# Substitutions in a nanobody designed against a Thiomonas HAD-superfamily hydrolase

The target is a PSPase-like HAD-superfamily hydrolase of subfamily IB from an unclassified Thiomonas.

Target sequence, possibly one domain of the protein: MKNNSPVWAAFDFDGTLTQRDSLLPFLRQVLGAGRLAATLTMQAPWLAAYAVGLLANDRAKARLLRHTLGGMHRSILQEHGKSYATNTLPQLLRPAMMQRLRQHQAQGHTCVLVTASLTLYTQDWGLTAGLTQVIGSELAYDENGLATGALQGKNCYGAEKAVRLRELLPSNAKLYAYGDSRGDLEMLAMADKAWVINQENDYGRKLPELK

Starting nanobody (VHH), numbered sequentially along the chain: QVQLQESGGGLVMTGGSLRLSCAVSGRTDGLYLMAWFRQAPGKEREFVSGMILIGGITYSADSVKDRFTISRDKTKNTVYLQMNSLKPEDTAVYYCAAIGFSLFARMRFPSEYDYWGQGTQVTVSS

A model of the two together, with the target as the first chain:
Amino acid sequence: MKNNSPVWAAFDFDGTLTQRDSLLPFLRQVLGAGRLAATLTMQAPWLAAYAVGLLANDRAKARLLRHTLGGMHRSILQEHGKSYATNTLPQLLRPAMMQRLRQHQAQGHTCVLVTASLTLYTQDWGLTAGLTQVIGSELAYDENGLATGALQGKNCYGAEKAVRLRELLPSNAKLYAYGDSRGDLEMLAMADKAWVINQENDYGRKLPELK
Amino acid sequence: QVQLQESGGGLVMTGGSLRLSCAVSGRTDGLYLMAWFRQAPGKEREFVSGMILIGGITYSADSVKDRFTISRDKTKNTVYLQMNSLKPEDTAVYYCAAIGFSLFARMRFPSEYDYWGQGTQVTVSS
Repeated sequence: MKNNSPVWAAFDFDGTLTQRDSLLPFLRQVLGAGRLAATLTMQAPWLAAYAVGLLANDRAKARLLRHTLGGMHRSILQEHGKSYATNTLPQLLRPAMMQRLRQHQAQGHTCVLVTASLTLYTQDWGLTAGLTQVIGSELAYDENGLATGALQGKNCYGAEKAVRLRELLPSNAKLYAYGDSRGDLEMLAMADKAWVINQENDYGRKLPELK
Repeated sequence: QVQLQESGGGLVMTGGSLRLSCAVSGRTDGLYLMAWFRQAPGKEREFVSGMILIGGITYSADSVKDRFTISRDKTKNTVYLQMNSLKPEDTAVYYCAAIGFSLFARMRFPSEYDYWGQGTQVTVSS
């Protein structure tokens, strides 16, 4: 029985499967370059406060989302999300990481995405890429279908990734985890095999062999 | 895709000043955050000073905030570190680093940075 333990592979998205943050290009598509630049300039003090540790991640993210996507109707955002997942997001992917995903899939492993990125655009991409499940951050909408800027529930970042993954993971599963060093520490710590992906090491270009 | 090249290091007496330069080339339109780090022999790389490029907001480590100033010349695609009142403990290799397309990166952590220069030696003698 124990020799048949299920094997799972959990992937972070931003900086792991993608070369960079996926949120900024999405906001550029939705707002256009001019409105995005103006908004980011107005939000710079809050972005700086986050960068130096004075503002929590979930509050910084909610503030940005409120000032970029807030007030937009769900149907318009969903159209943007689908278009982005199809037309732009594939250009952001790391080939070495996609190859690793394919290697896990070829071995019959359950592959999941665990990400702070918005499910607005990661859900459809992830299912098309053959991931069994996408665990991510979800936008909240008001009774009129307008984005509030808040997330539905908690931001899927840091310890929350590990909590959500643990709730899904079979108790006897062998877990591979892939993430960066910042928002994935807890998820990486729970894994039997973990890889830290960033631009400074070779893992962004070539991974060690999967065993 | 982005290259960083430091210059301006050298030997200087205690109390002296140096100005480090970091020339930025390649695809620079997506850069979000730039910083200077330093590494003394036998120590870990540590944050010195950084800048959010949008809005030009700067932040420096407490150990240097009264003596070092980060600045940017957008027309020359160059970031500077003005180092005044130098002390022997400032002796280190100084690195320029940059983050692209990440709005939620933490400025002080080297692991957050995508691009690094090769470093320039600063030596402060008594």

All structures and effects on binding are computed rather than measured, with each outcome reflecting how a predicted interface scores.

## Step 1: G100T

G100T, in the binder's CDR3, is level with the starting design by the score. Gly100 only grazes target Arg20, and threonine finds no lasting partner. Binder Arg106 gains a hydrogen bond to the backbone of target Tyr50, without evident benefit. The starting design remains the reference, meaning the best design so far, on which each step is built.

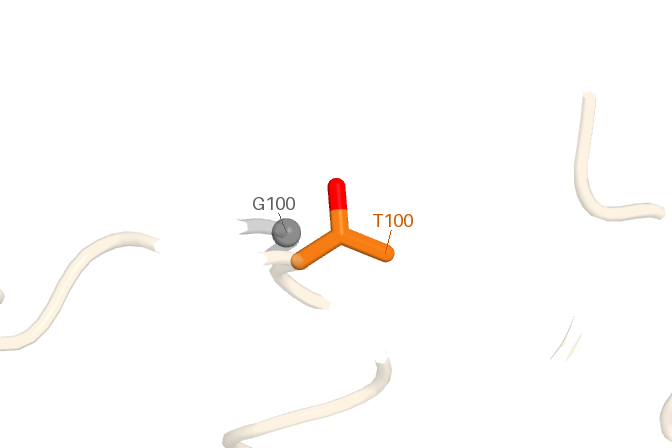
Close-up of G100T, with the old side chain in gray and the new in orange; target residues, blue in other close-ups, are too distant to be drawn. In every panel, a dashed line is a polar contact in that particular model; the text goes by what most predictions agree on, which may be fewer bonds.

## Step 2: F104P

The CDR3 substitution F104P is far inferior by the score and is discarded. Phe104 nestles among target Tyr50, Ala60, Lys61 and Leu64, and its backbone hydrogen-bonds to Tyr50. With proline, the binder cannot be placed reliably. Proline lacks both the aromatic ring and a backbone NH, so lost packing and a distorted loop are both plausible causes.

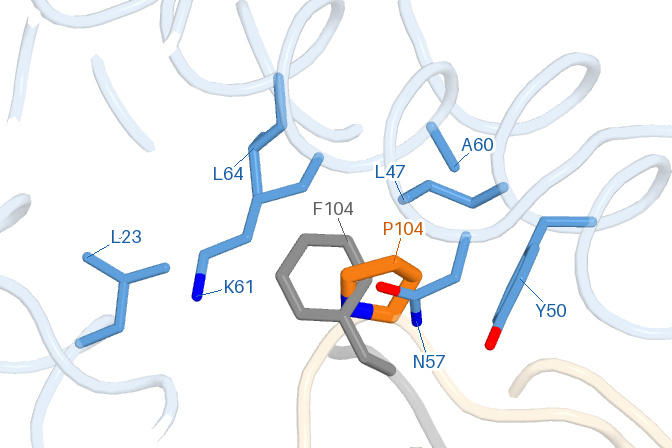
F104P beside target Tyr50, Ala60, Lys61 and Leu64.

## Step 3: E112W

By the score, E112W in CDR3 is far inferior, and the reference stands. Both glutamate and tryptophan lie against target Arg182. Elsewhere, binder Met107 gains contact with target Val52, while binder Ile54 loses target Leu40. The likely cost is exchanging a negative charge near an arginine for a bulky neutral ring.

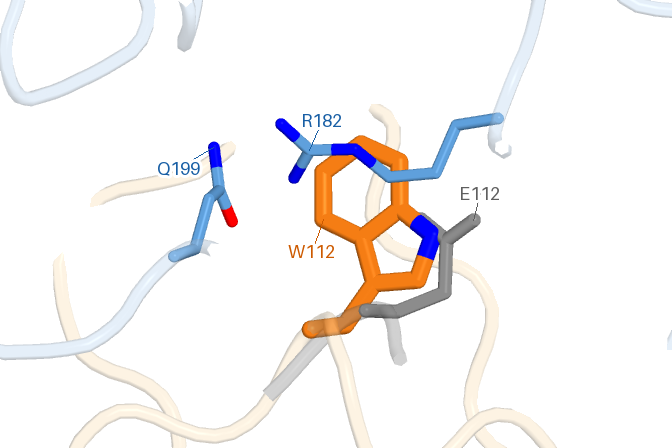
E112W with target Arg182 and Gln199.

## Step 4: R106L

R106L, also in CDR3, is superior by the score and becomes the reference. Arg106 rests against target Tyr50, whereas leucine keeps that contact and adds target Ala51 and Arg182. Binder Phe109 also comes to lie against Arg182. In this pose, a neutral side chain may approach the target's arginine more easily than another positive charge can.

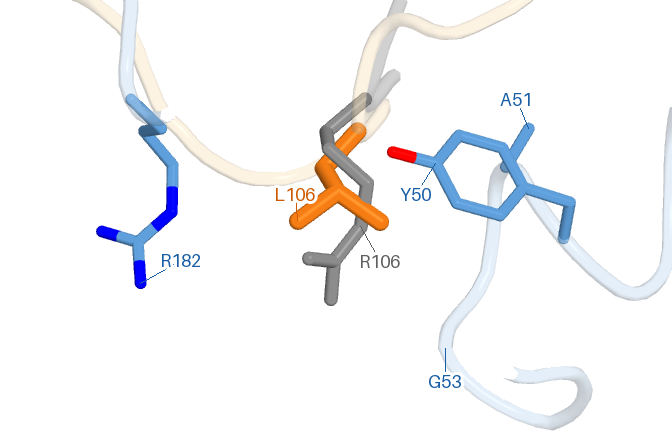
R106L among target Tyr50, Ala51, Gly53 and Arg182.

## Step 5: R27H, S102D, F109W and Y115M

Combining R27H in CDR1 with S102D, F109W and Y115M in CDR3 gives a design far inferior by the score, and none is kept. In the reference, binder Arg27 is near the similarly charged target Arg20, Ser102 brushes target Asp21, Phe109 meets target Arg182, and Tyr115 has no stable partner. The variant has no trustworthy pose. Placing Asp102 near target Asp21 could cause repulsion, but no substitution can be singled out.

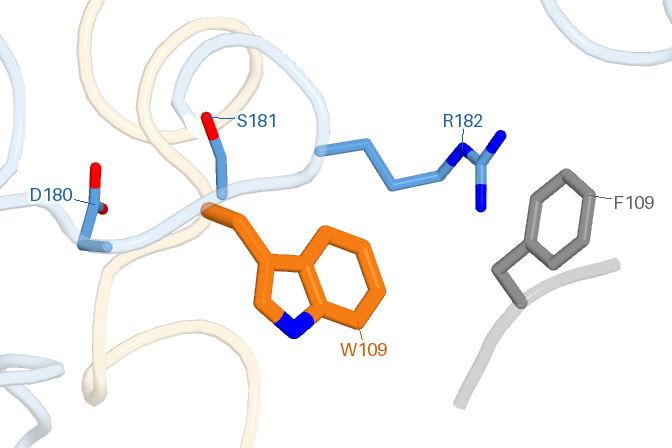
F109W with target Asp180, Ser181 and Arg182, the variant overlaid on the earlier design's pose.

## Step 6: D114N

D114N in CDR3 leaves the score essentially unchanged and is not adopted. Asp114 makes only glancing contact with target Gln199, and asparagine makes no persistent contact. The charge appears to matter little in this reference, where the residue sits at the edge of the interface.

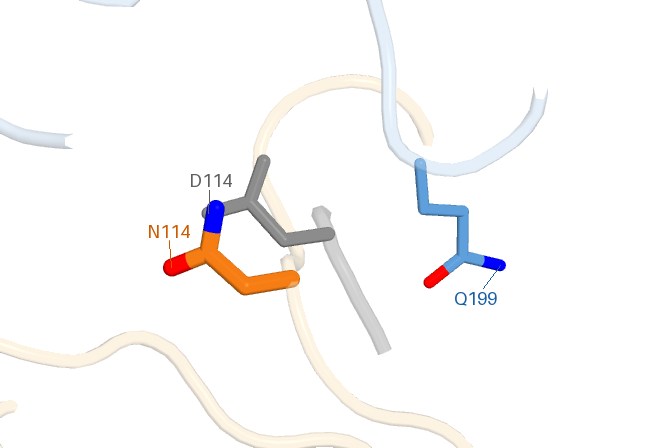
D114N near target Gln199.

## Step 7: G30S, L33I, F101G and L106R

G30S and L33I in CDR1, together with F101G and L106R in CDR3, are superior by the score, and all four enter the reference. Ser30 now leans on target Arg20 and Ile33 lightly meets target Ala51, where neither predecessor had a steady contact. Phe101 had packed against target Arg20 and paired backbones with Asp21. Gly101 instead bonds to the backbone of target Gly15, while binder Gly100 takes over the Asp21 pairing.

The restored Arg106 gives up leucine's contacts with target Ala51 and Arg182, but stays against Tyr50 and hydrogen-bonds to the target backbone at Tyr50 and Leu55. Binder Arg27 gains a hydrogen bond to target Gln19, binder Tyr115 meets target Tyr203, and binder Phe104 loses its backbone bond to Tyr50. Removing the ring at position 101 may let CDR3 settle differently, although the gain can be assigned only to the group.

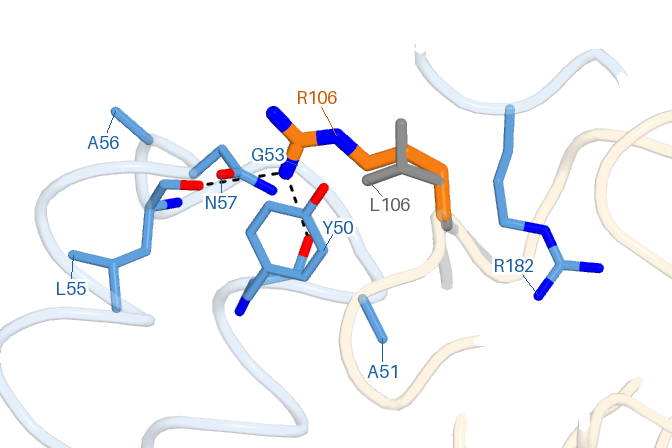
L106R with nearby target residues, including Tyr50, Ala51, Leu55 and Arg182.

## Step 8: D114Y

D114Y is inferior by the score, so aspartate stays. In the current reference, Asp114 forms a salt bridge with target Arg182 and a backbone hydrogen bond to target Tyr203, despite lying near the negative target Asp180. Tyrosine merely skims target Gln199. The binder gains contacts with target Leu40, Thr41 and Leu47 but loses others with Gln19, Arg20 and Asp21. The contrast with D114N may reflect tyrosine's bulk, or a salt bridge that was absent from the earlier reference.

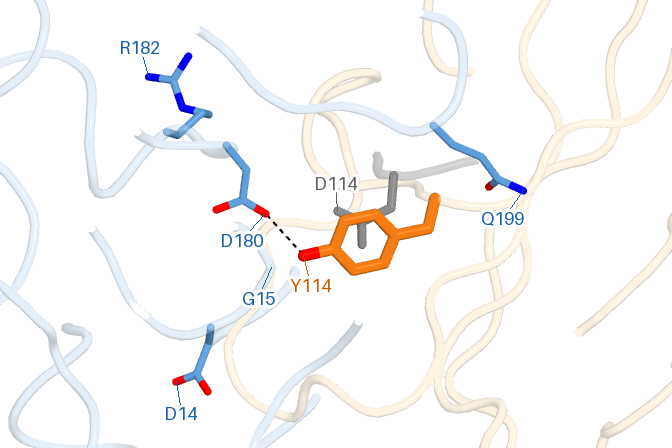
D114Y with target Asp14, Gly15, Asp180, Arg182 and Gln199.

## Step 9: I57V, Y59N, F104N and R106L

The set of I57V and Y59N in CDR2 and F104N and R106L in CDR3 is far inferior by the score and is dropped. In the reference, Ile57 covers target Ala44, Pro45 and Ala48, Tyr59 covers target Val52, and Phe104 and Arg106 both engage target Tyr50. No dependable pose emerges for the variant. Replacing two aromatic residues with small polar ones probably removes hydrophobic packing, though individual effects are unresolved. R106L, favorable in step 4, does not rescue this combination.

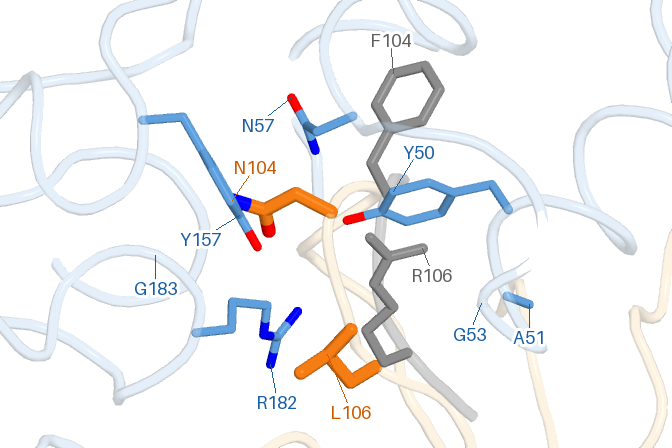
F104N and R106L superimposed on the earlier design's pose, near target Tyr50, Ala51, Asn57 and Arg182.

## Step 10: G55F

With G55F in CDR2, the design is comparable to the reference by the score, and glycine is retained. Gly55 scarcely reaches target Ala44, whereas phenylalanine lies across target Leu40, Ala44 and Leu47. However, binder Ile54 loses Leu40, and binder Ile57 loses Ala44 and Pro45. The ring seems to replace its neighbors' packing with little net gain.

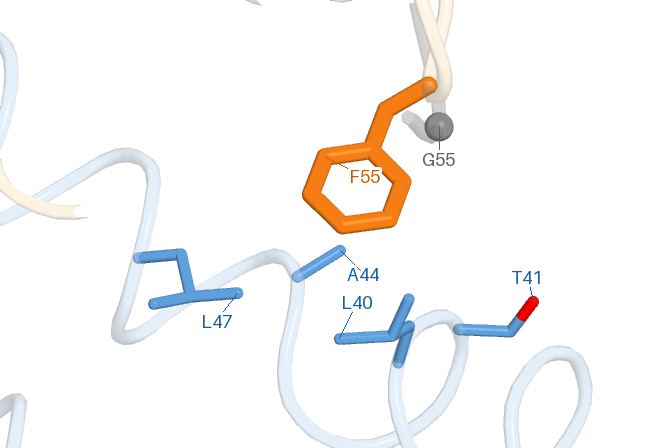
G55F beside target Leu40, Thr41, Ala44 and Leu47.

## Step 11: I52G

The CDR2 substitution I52G is superior by the score and is carried forward. Ile52 sits against target Ala48, and glycine gives up that contact without making another. Meanwhile, binder Tyr32 in CDR1 gains a hydrogen bond to target Asp21. The local contacts do not explain the improvement, but removing a branched side chain may give neighboring loops room to seat better.

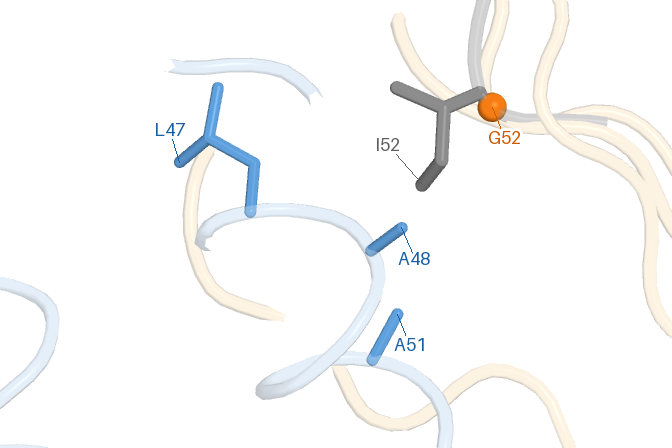
I52G with target Leu47, Ala48 and Ala51.

## Step 12: R108F

R108F in CDR3 is neither superior nor inferior by the score, and the reference is unchanged. Arg108 hydrogen-bonds to the backbone of target Val52, while phenylalanine makes nonpolar contact with the same residue. Binder Tyr115 also gains a bond to the backbone of target Gln19. The old and new interactions appear to be of similar worth.

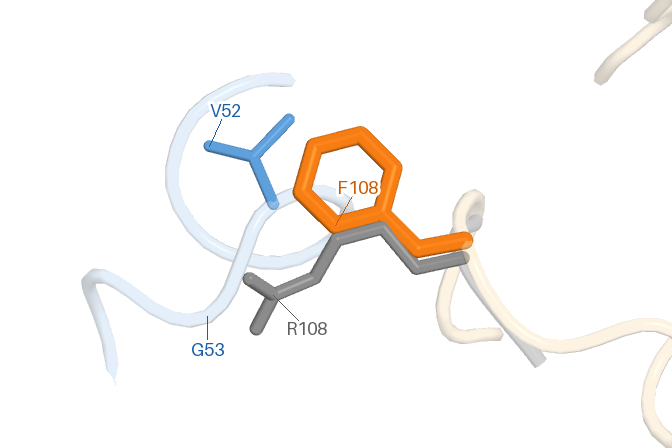
R108F next to target Val52 and Gly53.

## Step 13: Y32Q, I57E, G101Y and R108M

Together, Y32Q, I57E, G101Y and R108M, spread across the three CDRs, are far inferior by the score and are rejected. Tyr32 hydrogen-bonds to target Arg20 and Asp21 and lies against Asp21 and Leu24, whereas glutamine only brushes Leu24. Glu57 loses target Pro45 and brings a charge to the nonpolar Ala44 and Ala48. Met108 trades the hydrogen bond to target Val52 for packing.

Tyr101 recreates the contacts of the original phenylalanine with target Arg20 and Asp21, while binder Gly100 loses its Asp21 pairing and binder Ser102 leaves target Arg182. This suggests a partial reversal of the step 7 rearrangement, though any of the substitutions could contribute to the decline.

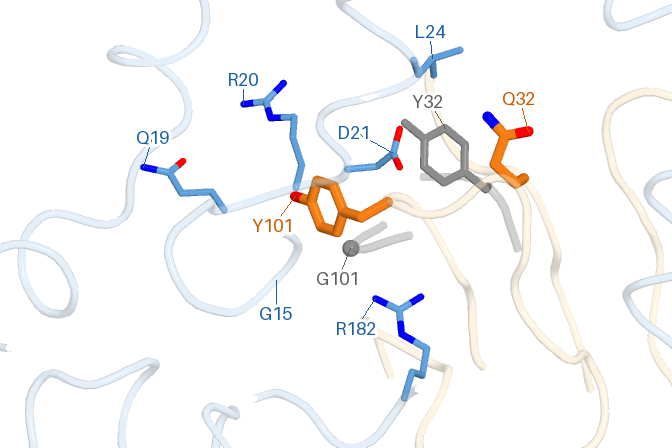
G101Y and Y32Q with target Gly15, Gln19, Arg20, Asp21, Leu24 and Arg182.

## Step 14: F104Y

F104Y proves far inferior by the score, and phenylalanine is kept. Phe104 here contacts target Leu47, Tyr50, Ala60, Lys61 and Leu64, and tyrosine loses both leucines. Binder Tyr32 also loses its bonds to target Arg20 and Asp21, and binder Ser102 its contact with target Arg182. New bonds to the target backbone at Gly15 and Arg182 do not compensate. The largely hydrophobic pocket probably accommodates a hydroxyl poorly, consistent with the result for the set containing F104N.

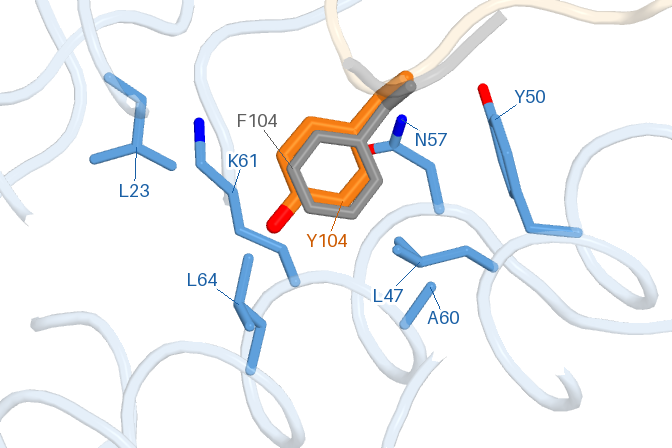
F104Y among target Leu47, Tyr50, Ala60, Lys61 and Leu64.

## Step 15: R106N

By the score, R106N is inferior, so arginine remains. Arg106 rests on target Tyr50 and bonds to the backbone of Tyr50 and Leu55. Asparagine makes only faint contacts from target Tyr50 to Gly53. Binder Met107 gains target Val52, while binder Ser102 loses target Arg182. Asparagine seems to offer neither the reach of arginine nor the nonpolar surface of leucine.

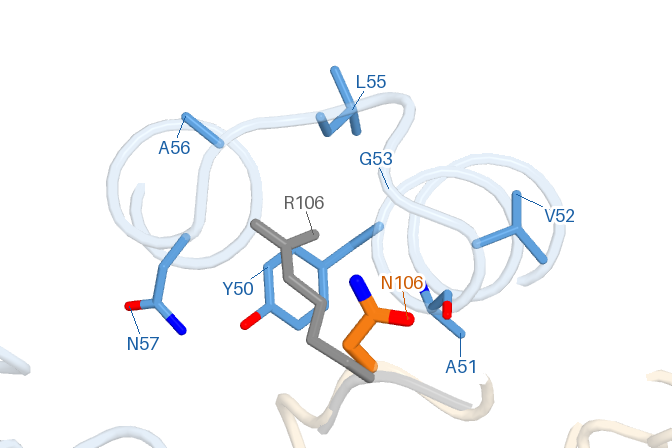
R106N with target Tyr50, Ala51, Val52, Gly53 and Leu55.

## Step 16: I33T

The CDR1 substitution I33T is inferior by the score and is not retained. Ile33 has only marginal contact with target Ala51, and threonine has no stable one. Further away, binder Ser102, Ser111 and Asp114 lose interactions with target Arg182, Ser181 and Tyr203, respectively. A larger hydrophobic residue at position 33 may therefore act indirectly, by supporting CDR3.

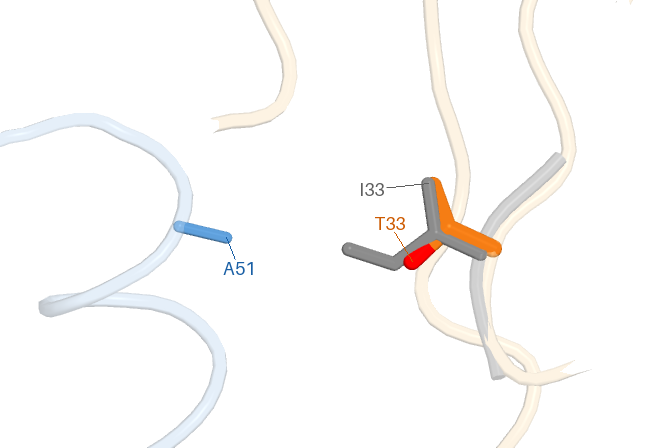
I33T near target Ala51.

## Step 17: R108P

R108P is far inferior by the score, and the reference holds. The arginine's hydrogen bond to the backbone of target Val52 disappears, and proline just grazes target Ala51. Because phenylalanine gives up the same bond at no net cost, the likelier causes are proline's constraint on the CDR3 backbone and its failure to supply replacement packing.

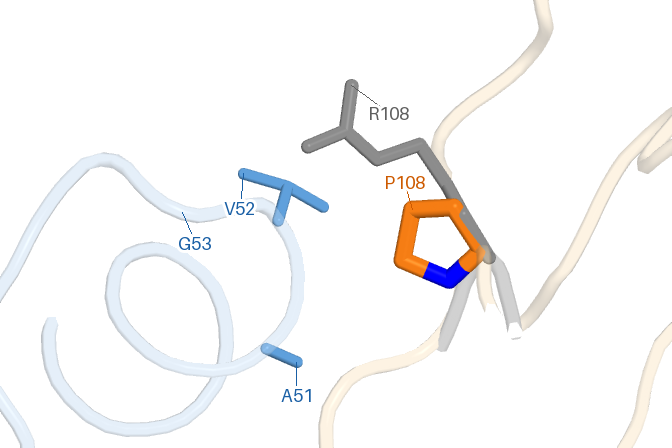
R108P beside target Ala51, Val52 and Gly53.

## Step 18: Y32Q, I54Q, I99S and L103I

A variant carrying Y32Q in CDR1, I54Q in CDR2, and I99S and L103I in CDR3 is far inferior by the score and is set aside. In the reference, Tyr32 bonds to target Arg20 and Asp21, Ile54 meets target Leu40, and Ile99 skims target Arg182. Leu103 contacts target Leu24 and Leu47 and bonds through its backbone to Asp21. The variant's placement is too uncertain to assign contacts. Both sets containing Y32Q fare badly, which hints at a role for Tyr32 without isolating it.

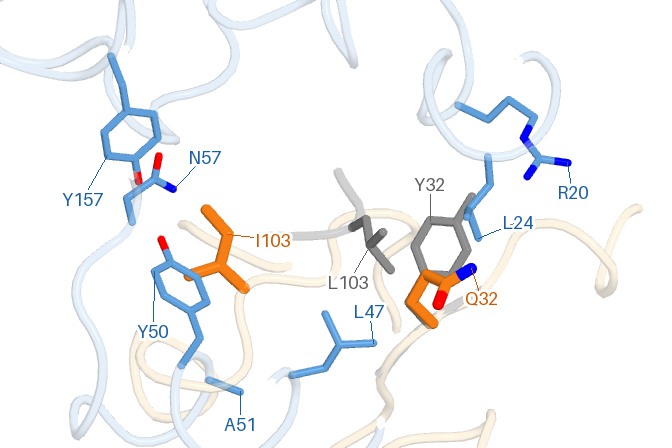
L103I and Y32Q overlaid on the earlier design's pose, with target Arg20, Leu24, Leu47 and Tyr50.

## The final design

The best design overall is the reference from step 11. It is far superior to the start by the score, and its interface is predicted with confidence. It carries G30S, L33I, I52G and F101G, with position 106 back at its original arginine.

Final sequence: QVQLQESGGGLVMTGGSLRLSCAVSGRTDSLYIMAWFRQAPGKEREFVSGMGLIGGITYSADSVKDRFTISRDKTKNTVYLQMNSLKPEDTAVYYCAAIGGSLFARMRFPSEYDYWGQGTQVTVSS

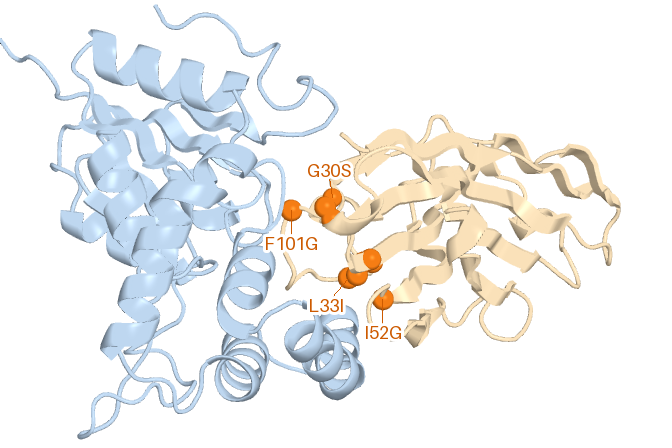
The whole final complex, with the target in pale blue, the binder in pale orange and side chains that differ from the start as orange spheres.

## What the predictions favor against this target

On the target's helices, the predictions favor hydrophobic side chains. The clearest case is binder Phe104, in the pocket formed by target Leu47, Tyr50, Ala60, Lys61 and Leu64. Binder Ile54, Ile57, Tyr59, Leu103 and Met107 extend this nonpolar contact, although none is tested alone. Position 106 suits arginine, which reaches the target backbone at Tyr50 and Leu55, or leucine in the starting context. Position 108 accepts arginine or phenylalanine beside target Val52.

On the target's loops, the favored contacts are more polar. Binder Ser30, Tyr32 and the Gly100 backbone engage target Arg20 and Asp21, while the acidic binder residues Glu112 and Asp114 sit by target Arg182. The predictions also favor glycine at binder position 52 and isoleucine over threonine at 33, apparently for indirect reasons. Glycine at 101 is supported only as part of a group.

The changes to avoid, by these predictions, are proline at binder position 104 or 108, tyrosine at 104, short polar side chains at 33 or 106, and bulky aromatics in place of the acids at 112 and 114. Extra bulk that merely displaces a neighbor's contacts, as at position 55, brings no predicted gain in binding.